Q: A broad, greasy surface with charged and polar groups among the oily ones: that is the problem a binder faces on the DUF4252 domain-containing protein from Flavobacterium. What does the site ask for, chemically, and how does the starting minibinder meet it?
Target sequence: MKNIIALSLALFLVSCGVKTPYAAFKKENKEQVAVSFGASRFLVKTIVGKKEFESLNSQVSGIKKFHILVSKPNPELLKENFKVFLKENDFEEIFQVNNVKDKVRIYSFEKGEDLKELLIEIENDSEIVLLKVQGDLKINDLGSLTAFNDLK
Starting binder sequence: SERQEILEQIVKTAREAVSILKKLNGDDDDDDDDDDDPDDEAAAALIKLMVSLIQLVIQLINL

Folding the sequences together gives this model.
């Protein structure tokens, strides 16, 4: 019974396509990850409440899943592998800001004209935090962000 | 300056996430495998911080 249901679900999932590249990256770098946590939009909405979730949704809509990864200290290999992951999976850097010690970088993954994933990298002097949102995303000023990158 | 203020808030919020993790994982041992679940309070705190970080980052983009 359980085995038959699991086989049916696995076949169905295969027809849906490929594992996310981010899941493979996380598995490869598990030794330098302190916590990795994924949450559905339902769980997030339940925890933060309807009002706060609507505020988030007004800024970036269409999020179906959220992921957070917090690294262990001094994650040199994870950082190197993250750069490789971004290149191999066609993530584009759309935004960067830094000061003396800290950096925030944002990467997007698009399929055709559709924004599917955003990755937010927050780096301080010892750890990195990776935030990923995925779904059918919409941000008001995505075109403006692309123009900022070109002005560089 | 508005950019630097928001950047500082983002980093402070990320540091809080790291601090919560350190209190949970570094209290006693590295219970990396028998961690049957993250503490419910810790998971909720991380989710709240995650949402806050996303909102701050979107604010920063829109400046």
């Amino acid at each position: 019974m359980k085995n038959i249901i699991a086989l049916s679900l696995a076949l169905f999932l295969v027809s849906c396509g490929v594992k996310t590249p981010y899941a493979a990256f996380k598995k490869e770098n598990k030794e330098q990850v302190a916590v990795s946590f994924g949450a559905s939009r339902f769980l997030v909405k339940t925890i933060v409440g309807k009002k706060e979730f609507e505020s988030l949704n007004s800024q970036v809509s269409g999020i179906k899943k959220f992921h957070i990864l917090v690294s262990k200290p001094n994650p040199e290999l994870l950082k190197e592998n993250f750069k490789v992951f971004l290149k191999e999976n066609d993530f584009e850097e759309i935004f960067q800001v830094n000061n003396v010690k800290d950096k925030v970088r944002i990467y997007s993954f698009e399929k055709g004209e559709d924004l599917k994933e955003l990755l937010i990298e927050i780096e301080n002097d010892s750890e990195i935090v990776l935030l990923k949102v995925q779904g059918d995303l919409k941000i008001n000023d995505l075109g403006s962000l692309t123009a900022f990158n070109d002005l560089k | 300056s508005e950019r630097q203020e928001i950047l500082e808030q983002i980093v402070k919020t990320a540091r809080e996430a790291v601090s919560i993790l350190k209190k949970l994982n570094g209290d006693d041992d590295d219970d990396d495998d028998d961690d049957d679940d993250p503490d419910d309070e810790a998971a909720a705190a991380l989710i709240k911080l995650m949402v806050s970080l996303i909102q701050l980052v979107i604010q920063l983009i829109n400046l």

A: The target's strands present Phe37, Phe66, Ile68, Phe95, Ile106, Ile120, Ile122 and Leu131, and a neighboring helix adds Ile47 and Leu56. Oily side chains should cover these, but polar groups such as the target's Glu127 and Gln59 lose water when buried and need partners. The starting binder lays two helices on this surface, joined by an aspartate-rich loop. Every structure and outcome discussed here comes from a prediction model; no assay has measured any of it.

Q: The first design makes four changes in the binder's second helix: Met50→Glu, Val57→Ser, Gln59→Asn and Ile61→Val. How does it compare with the starting binder?

A: It comes out level in the prediction, so the starting binder stays the reference. Met50 lies against the target's Phe66, Ile68 and Leu131; Glu50 keeps those contacts and adds a hydrogen bond to the backbone of His67. Asn59 gains a hydrogen bond with the target's Gln59. On the other side of the ledger, Ser57 and Val61 both lose the target's Ile106. The new polar bonds may offset the lost oily contact.

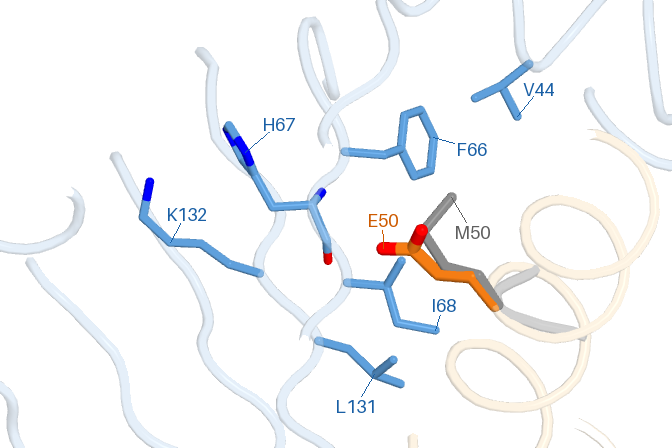
Met50→Glu beside the target's Phe66, His67, Ile68 and Leu131, with the old side chain in gray, the new one in orange and the target's residues in blue. These views use one predicted model apiece and draw its polar contacts as dashes; the text follows the consensus of the predictions, so the two can differ.

Q: The next design changes Val11→Thr and Val18→Leu in the first helix, and Gln55→Ile in the second. What happens?

A: This one comes out behind in the prediction, and the reference stands. Gln55 hydrogen-bonds with the target's Ser55 and Gln59 and also rests on Leu56. Ile55 keeps only Leu56. Elsewhere the changes add contact: Thr11 reaches Asn124 as well as Asp102, and Leu18 touches Val70 and Glu127. A likely reason for the loss is that an oily side chain leaves the target's polar Ser55 and Gln59 without a partner, though the three changes were not separated.

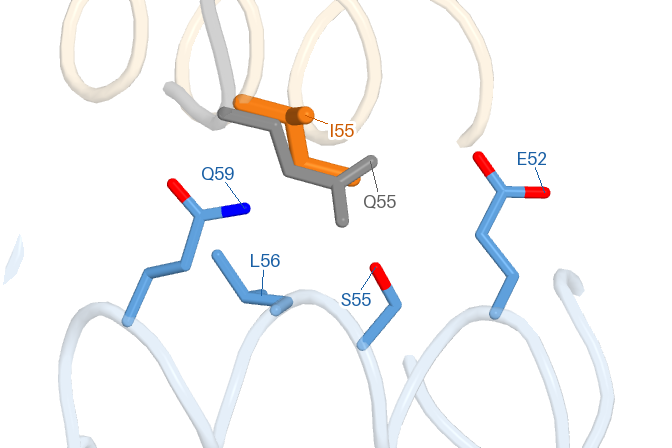
Gln55→Ile beside the target's Glu52, Ser55, Leu56 and Gln59.

Q: Now Arg3→Met and Leu21→Met, one near each end of helix one, plus Asn25→Tyr in the loop that follows it. Does this help?

A: The prediction shows no real difference, and nothing is carried forward. Met3 gains the target's Val97, where Arg3 had only a marginal contact with Phe95. Met21 keeps Val35 but gives up Val70. Asn25 hydrogen-bonds to the backbone of the target's Ala34, and Tyr25 has no lasting contact at all. The gain at one end of the helix may simply cancel the losses at the other.

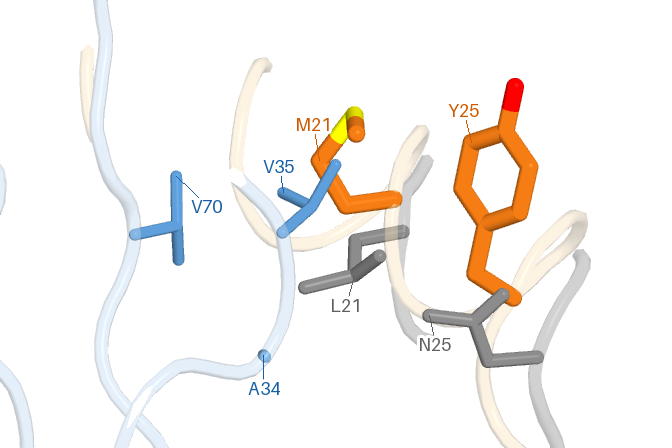
Leu21→Met and Asn25→Tyr near the target's Ala34, Val35 and Val70.

Q: The following design puts two aromatic rings in helix two: Ala44→Tyr and Val57→Phe. Is the extra bulk useful?

A: The pair is predicted to diminish binding, so the reference is unchanged. Tyr44 touches the target's Ile47, just as Ala44 does. Phe57 keeps Ile106 and Ile120 and adds Val104 and Ile122, so contact increases there. Meanwhile Lys48 loses Ile47, and Gln55 loses a backbone hydrogen bond to the target's Gln59. Large rings may fit poorly between the helix and the target, but the prediction doesn't show which one costs more.

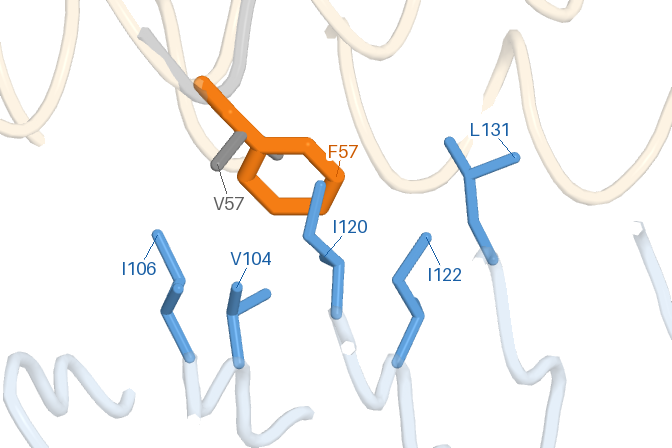
Val57→Phe beside the target's Val104, Ile106, Ile120 and Ile122.

Q: Next come Asp32→Val in the loop and Ile54→Leu in helix two. What does this small pair do?

A: It comes out ahead in the prediction and becomes the new reference. The contacts do not explain why. Position 32 is clear of the target before and after, and Leu54 touches the same target residues as Ile54: Leu56, Phe66 and Val133. Gln55 even loses its hydrogen bond to Ser55 and its backbone bond to Gln59. Credit belongs to the pair, not to either change.

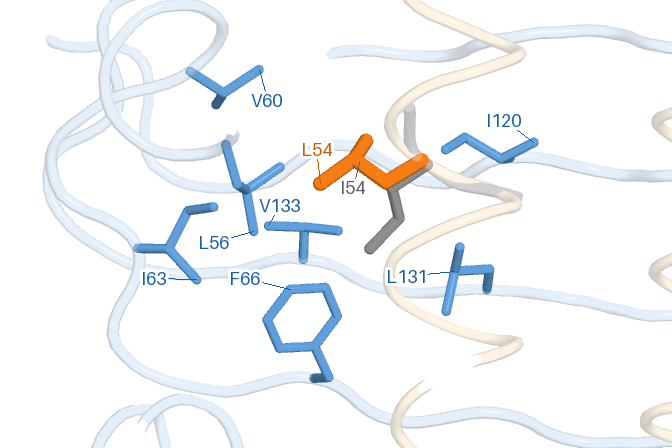
Ile54→Leu beside the target's Leu56, Phe66 and Val133.

Q: With Val32 and Leu54 in place, the next design makes Arg3→Tyr and Val11→Met in helix one, and Leu46→Val and Gln55→Met in helix two. How does it fare?

A: A predicted gain, and all four changes join the reference. Arg3 touches the target's Val97 but sits close to Lys152, which is also positive; Tyr3 has only light contact with Phe95 and Val97. Met11 keeps Asp102 and adds Ile122 and Asn124. Val46 holds Phe37 as Leu46 did. Met55 trades a hydrogen bond with Gln59 for contact with Leu56. Removing the clash of like charges may help, but the four changes are not tested apart.

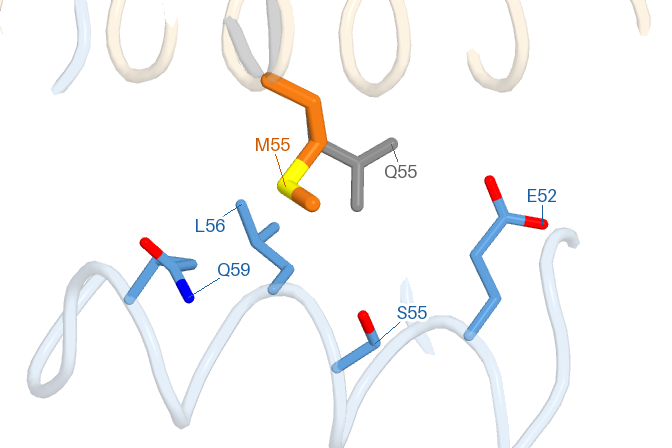
Gln55→Met beside the target's Glu52, Ser55, Leu56 and Gln59.

Q: Then Asp29→Gly in the loop and Lys48→Arg in helix two. Does either matter?

A: Together they leave the prediction about where it was, and the reference keeps Asp29 and Lys48. Asp29 has only a glancing contact with the target's Lys26 and His67, and Gly29 has none. Arg48 rests on Ile47 as Lys48 does and carries the same positive charge, so little changes at the interface.

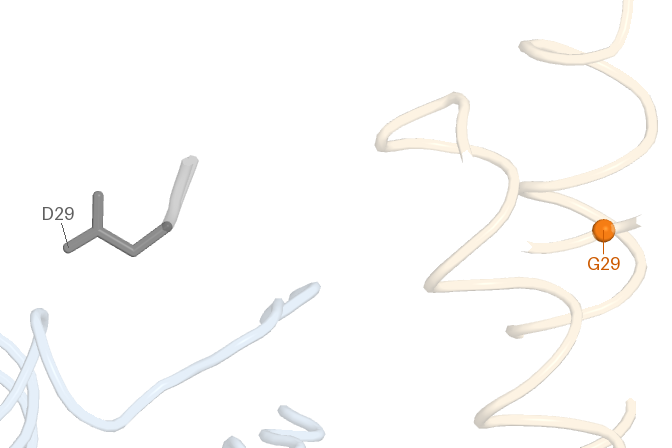
Asp29→Gly, with the old binder laid onto the new pose and no target residue close enough to be drawn.

Q: The next design makes Leu21→Ile, Lys22→Arg and Leu24→Ala at the end of helix one, and Leu54→Tyr in helix two. What is the result?

A: It comes out behind in the prediction, and the reference holds. Leu21 spans the target's Val35, Phe37 and Ile68, while Ile21 keeps only Val35. Ala24 loses Phe37. Arg22 gives up the salt bridge that Lys22 makes with Glu127, although Arg15 picks one up as the binder settles differently. Tyr54 loses Phe66 but gains Ile120 and Leu131. The thinner oily contact at the end of helix one is a plausible cause, not a proven one.

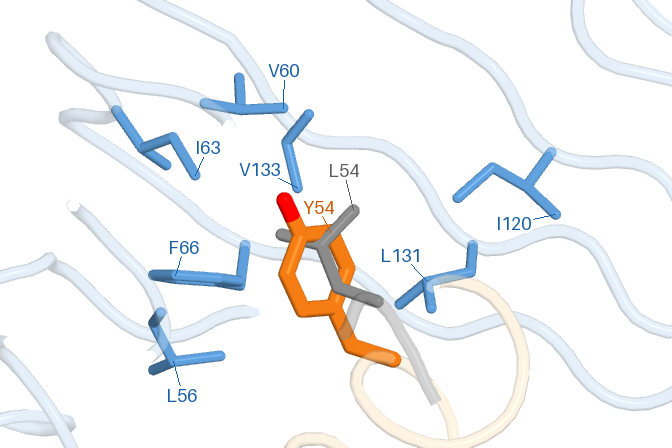
Leu54→Tyr beside the target's Leu56, Phe66, Ile120, Leu131 and Val133.

Q: Two changes in helix one follow: Val18→Thr and Leu21→Tyr. How do they do?

A: Here the predicted loss is large, and neither change is kept. Thr18 still touches the target's Val70. Tyr21 holds Val35 and meets Ala34, but loses Phe37 and Ile68. The binder also shifts on the target, and the unchanged Lys22 loses its salt bridge with Glu127. Tyrosine's bulky, partly polar ring may suit this oily spot less well than leucine, though threonine's share is unknown.

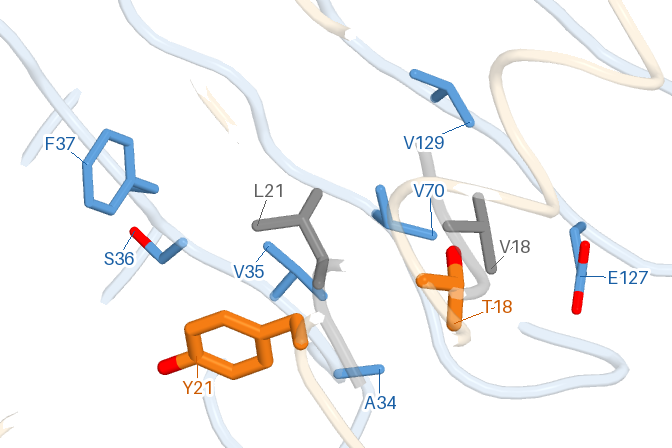
Val18→Thr and Leu21→Tyr near the target's Ala34, Val35, Phe37, Val70 and Glu127.

Q: Next, Leu7→Phe in helix one, Asp31→Glu in the loop, and Met50→Ser and Ile61→Leu in helix two. Better or worse?

A: Worse, according to the prediction, so the reference remains. Phe7 touches more of the target than Leu7, adding Val97, Asp102 and Lys103. Glu31 makes no contact, and Leu61 keeps Phe95 and Ile106. The clear loss is at position 50, where Met50 covers Phe37, Phe66, Ile68 and Leu131 and Ser50 only grazes the last two. Serine is probably too short to fill that space, but the set was judged as a whole.

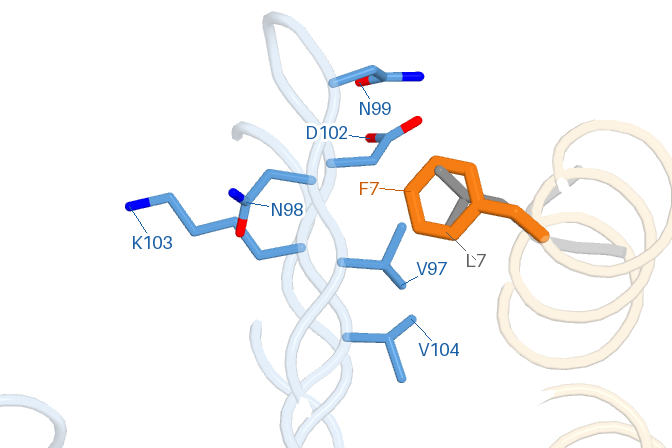
Leu7→Phe beside the target's Val97, Asn98, Asn99, Asp102, Lys103 and Val104.

Q: The next design combines Asn25→Lys in the loop with Met55→Gln and Ile61→Leu in helix two. What does the model make of it?

A: It is predicted to boost binding, and all three changes enter the reference. Gln55 exchanges Met55's contact with Leu56 for a hydrogen bond with the target's Gln59. Leu61 touches Phe95 and Ile106 as before, and Lys25 has no lasting contact. The hydrogen bond is a tempting explanation, but the earlier set that removed it also came out ahead, so the cause stays open.

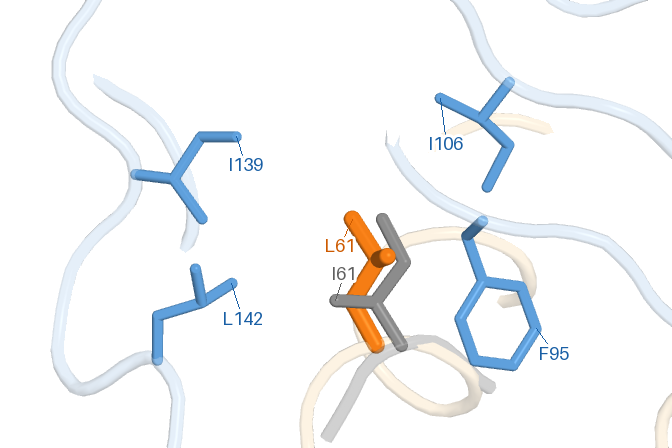
Ile61→Leu near the target's Phe95, Ile106, Ile139 and Leu142.

Q: Now two loop changes that keep the charge: Asp31→Glu and Asp33→Glu. Any effect?

A: Practically none in the prediction, and the reference keeps both aspartates. Glu31 forms a salt bridge with the target's Lys65 that Asp31 does not make, while position 33 is free of the target either way. One extra salt bridge from the loop may be worth little here.

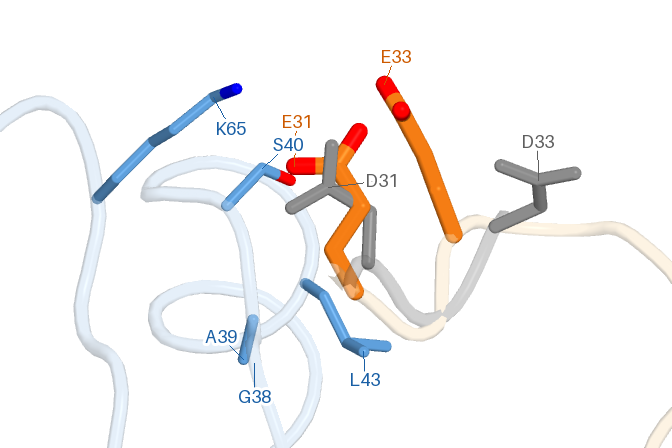
Asp31→Glu and Asp33→Glu near the target's Lys65, Leu43 and Gly38.

Q: Back in helix two, what do Val46→Ile and Val57→Ala do?

A: The design ranks level with the reference, which is left as it is. Ile46 stays on the target's Phe37. Ala57 keeps Ile120 but loses Ile106, as might be expected of a smaller side chain. Elsewhere, Ile10 gains Val104 and Leu61 gains Ile94, which may make up the difference.

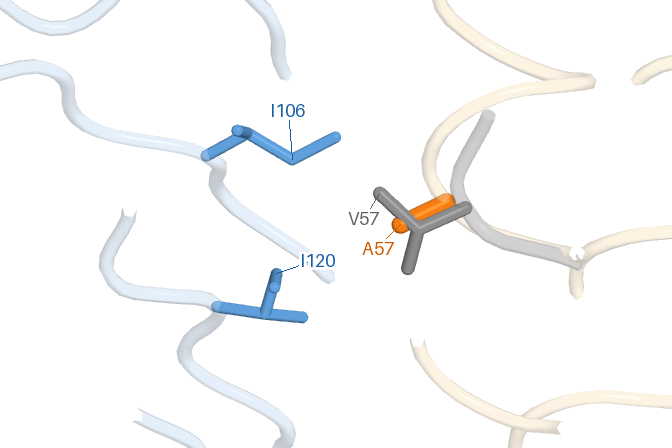
Val57→Ala beside the target's Ile106 and Ile120.

Q: The next design makes Gln4→Arg and Leu7→Phe in helix one, and Ala44→Val and Leu53→Glu in helix two. What is the outcome?

A: A predicted loss, so nothing is adopted. Gln4 hydrogen-bonds to the backbone of the target's Asn98, and Arg4 loses that bond. Phe7 gains Asp102 but gives up Asn98. Val44 stays on Ile47. Glu53 still lies against Ile122 and Leu131, and a negative charge among those oily residues is a likely cost, though not one isolated here.

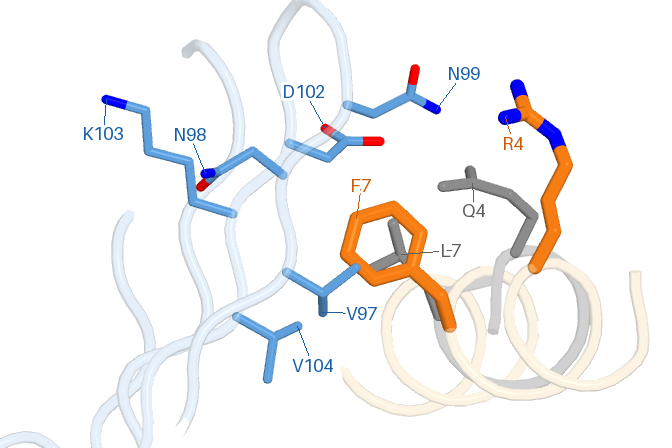
Gln4→Arg and Leu7→Phe near the target's Val97, Asn98, Asn99, Asp102 and Val104.

Q: Next, Gln4→Arg again, now with Leu21→Arg in helix one and Ala43→Met and Val51→Ile in helix two. How does this set rank?

A: It falls well behind in the prediction, and the reference stands. Arg4 again lacks the hydrogen bond to Asn98. Arg21 keeps the target's Val35 and meets Ala34, but loses Phe37 and Ile68. Met43 stays on Phe37, and Ile51 moves from Leu56 to Val44, Val48 and Phe66 as the whole binder shifts. A positive charge at oily position 21 is the likeliest problem, but that is an inference from a mixed set.

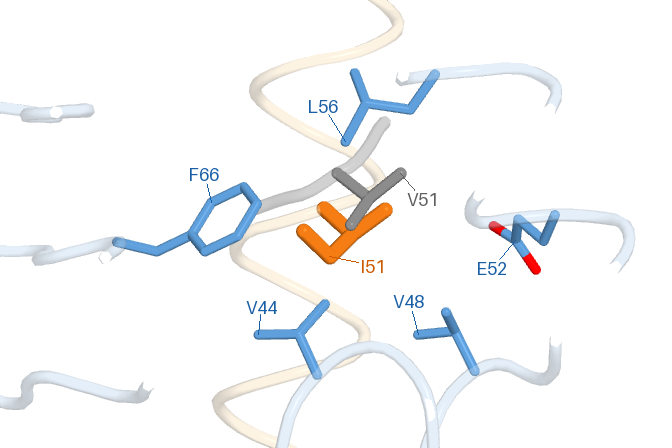
Val51→Ile beside the target's Val44, Val48, Leu56 and Phe66.

Q: Then Leu7→Asn and Leu21→Val in helix one, with Ile47→Trp and Ile58→Val in helix two. Does the big tryptophan pay off?

A: Not in this company: the set shows a large predicted loss, and the reference is kept. Trp47 does spread over more of the target, adding Gly38 and Phe66 while losing Leu43. But Asn7 keeps only a faint contact with Val97, and Val21 has no lasting contact. Val58 swaps Ile139 for Gln59, and with the binder displaced, Lys22 loses its salt bridge with Glu127. Shorter or more polar side chains in helix one may cost more than tryptophan adds.

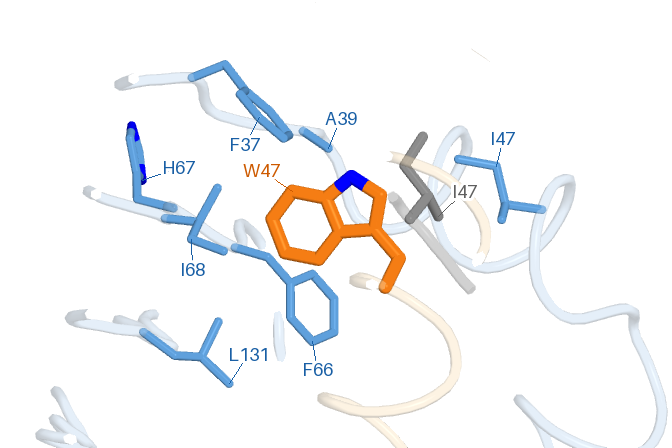
Ile47→Trp beside the target's Phe37, Ala39, Ile47 and Phe66.

Q: Which design ends up best overall, and what sets it apart from the start?

A: The best is the reference that took in Lys25, Gln55 and Leu61. It is computed to be far better than the starting binder, and its interface is predicted with confidence. It differs by Arg3→Tyr, Val11→Met, Asn25→Lys, Asp32→Val, Leu46→Val, Ile54→Leu and Ile61→Leu, while position 55 is back to its original glutamine.
Final binder sequence: SEYQEILEQIMKTAREAVSILKKLKGDDDDDVDDDDDPDDEAAAAVIKLMVSLLQLVIQLLNL

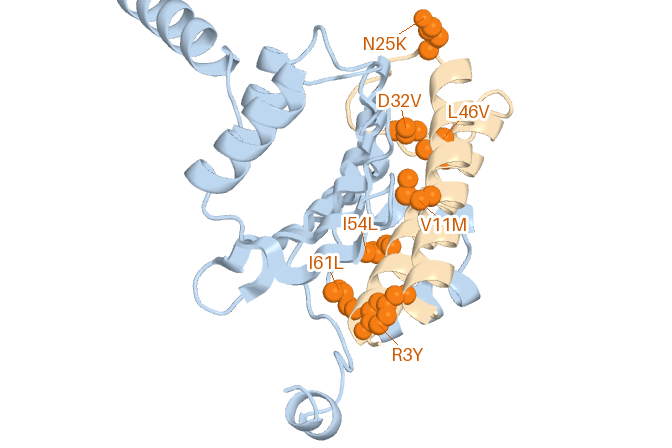
The whole final complex, with the target in pale blue, the binder in pale orange and the side chains that differ from the start as orange spheres.

Q: So what does this target want from a binder?

A: The predictions favor two helices with a well-fitted oily face. Leu21 is the most telling position: methionine there was neutral in its set, but isoleucine, valine, tyrosine and arginine all came in losing sets, so leucine, covering Val35, Phe37 and Ile68, looks best. Leu7 is similar, since phenylalanine and asparagine appeared only in losing sets.

In helix two, Ile47, Met50, Leu53, Leu54, Leu60 and Leu61 cover the oily strands and the helix beside them. Position 50 seems to need length, as glutamate was tolerated but serine came in a losing set. Position 57 accepts small side chains, while phenylalanine came in a losing set.

A few polar contacts look worth keeping: Gln4 to the backbone of Asn98, Lys22 with Glu127, and Gln55 with Gln59. Position 55 is less certain, because methionine also appeared in a winning set. The loop seems to matter less, though Asp32→Val and Asn25→Lys each arrived in a winning set. What to avoid, on this evidence, is charge at positions 21 and 53, and added bulk judged by contact alone: several larger side chains touched more of the target in designs that still ranked lower.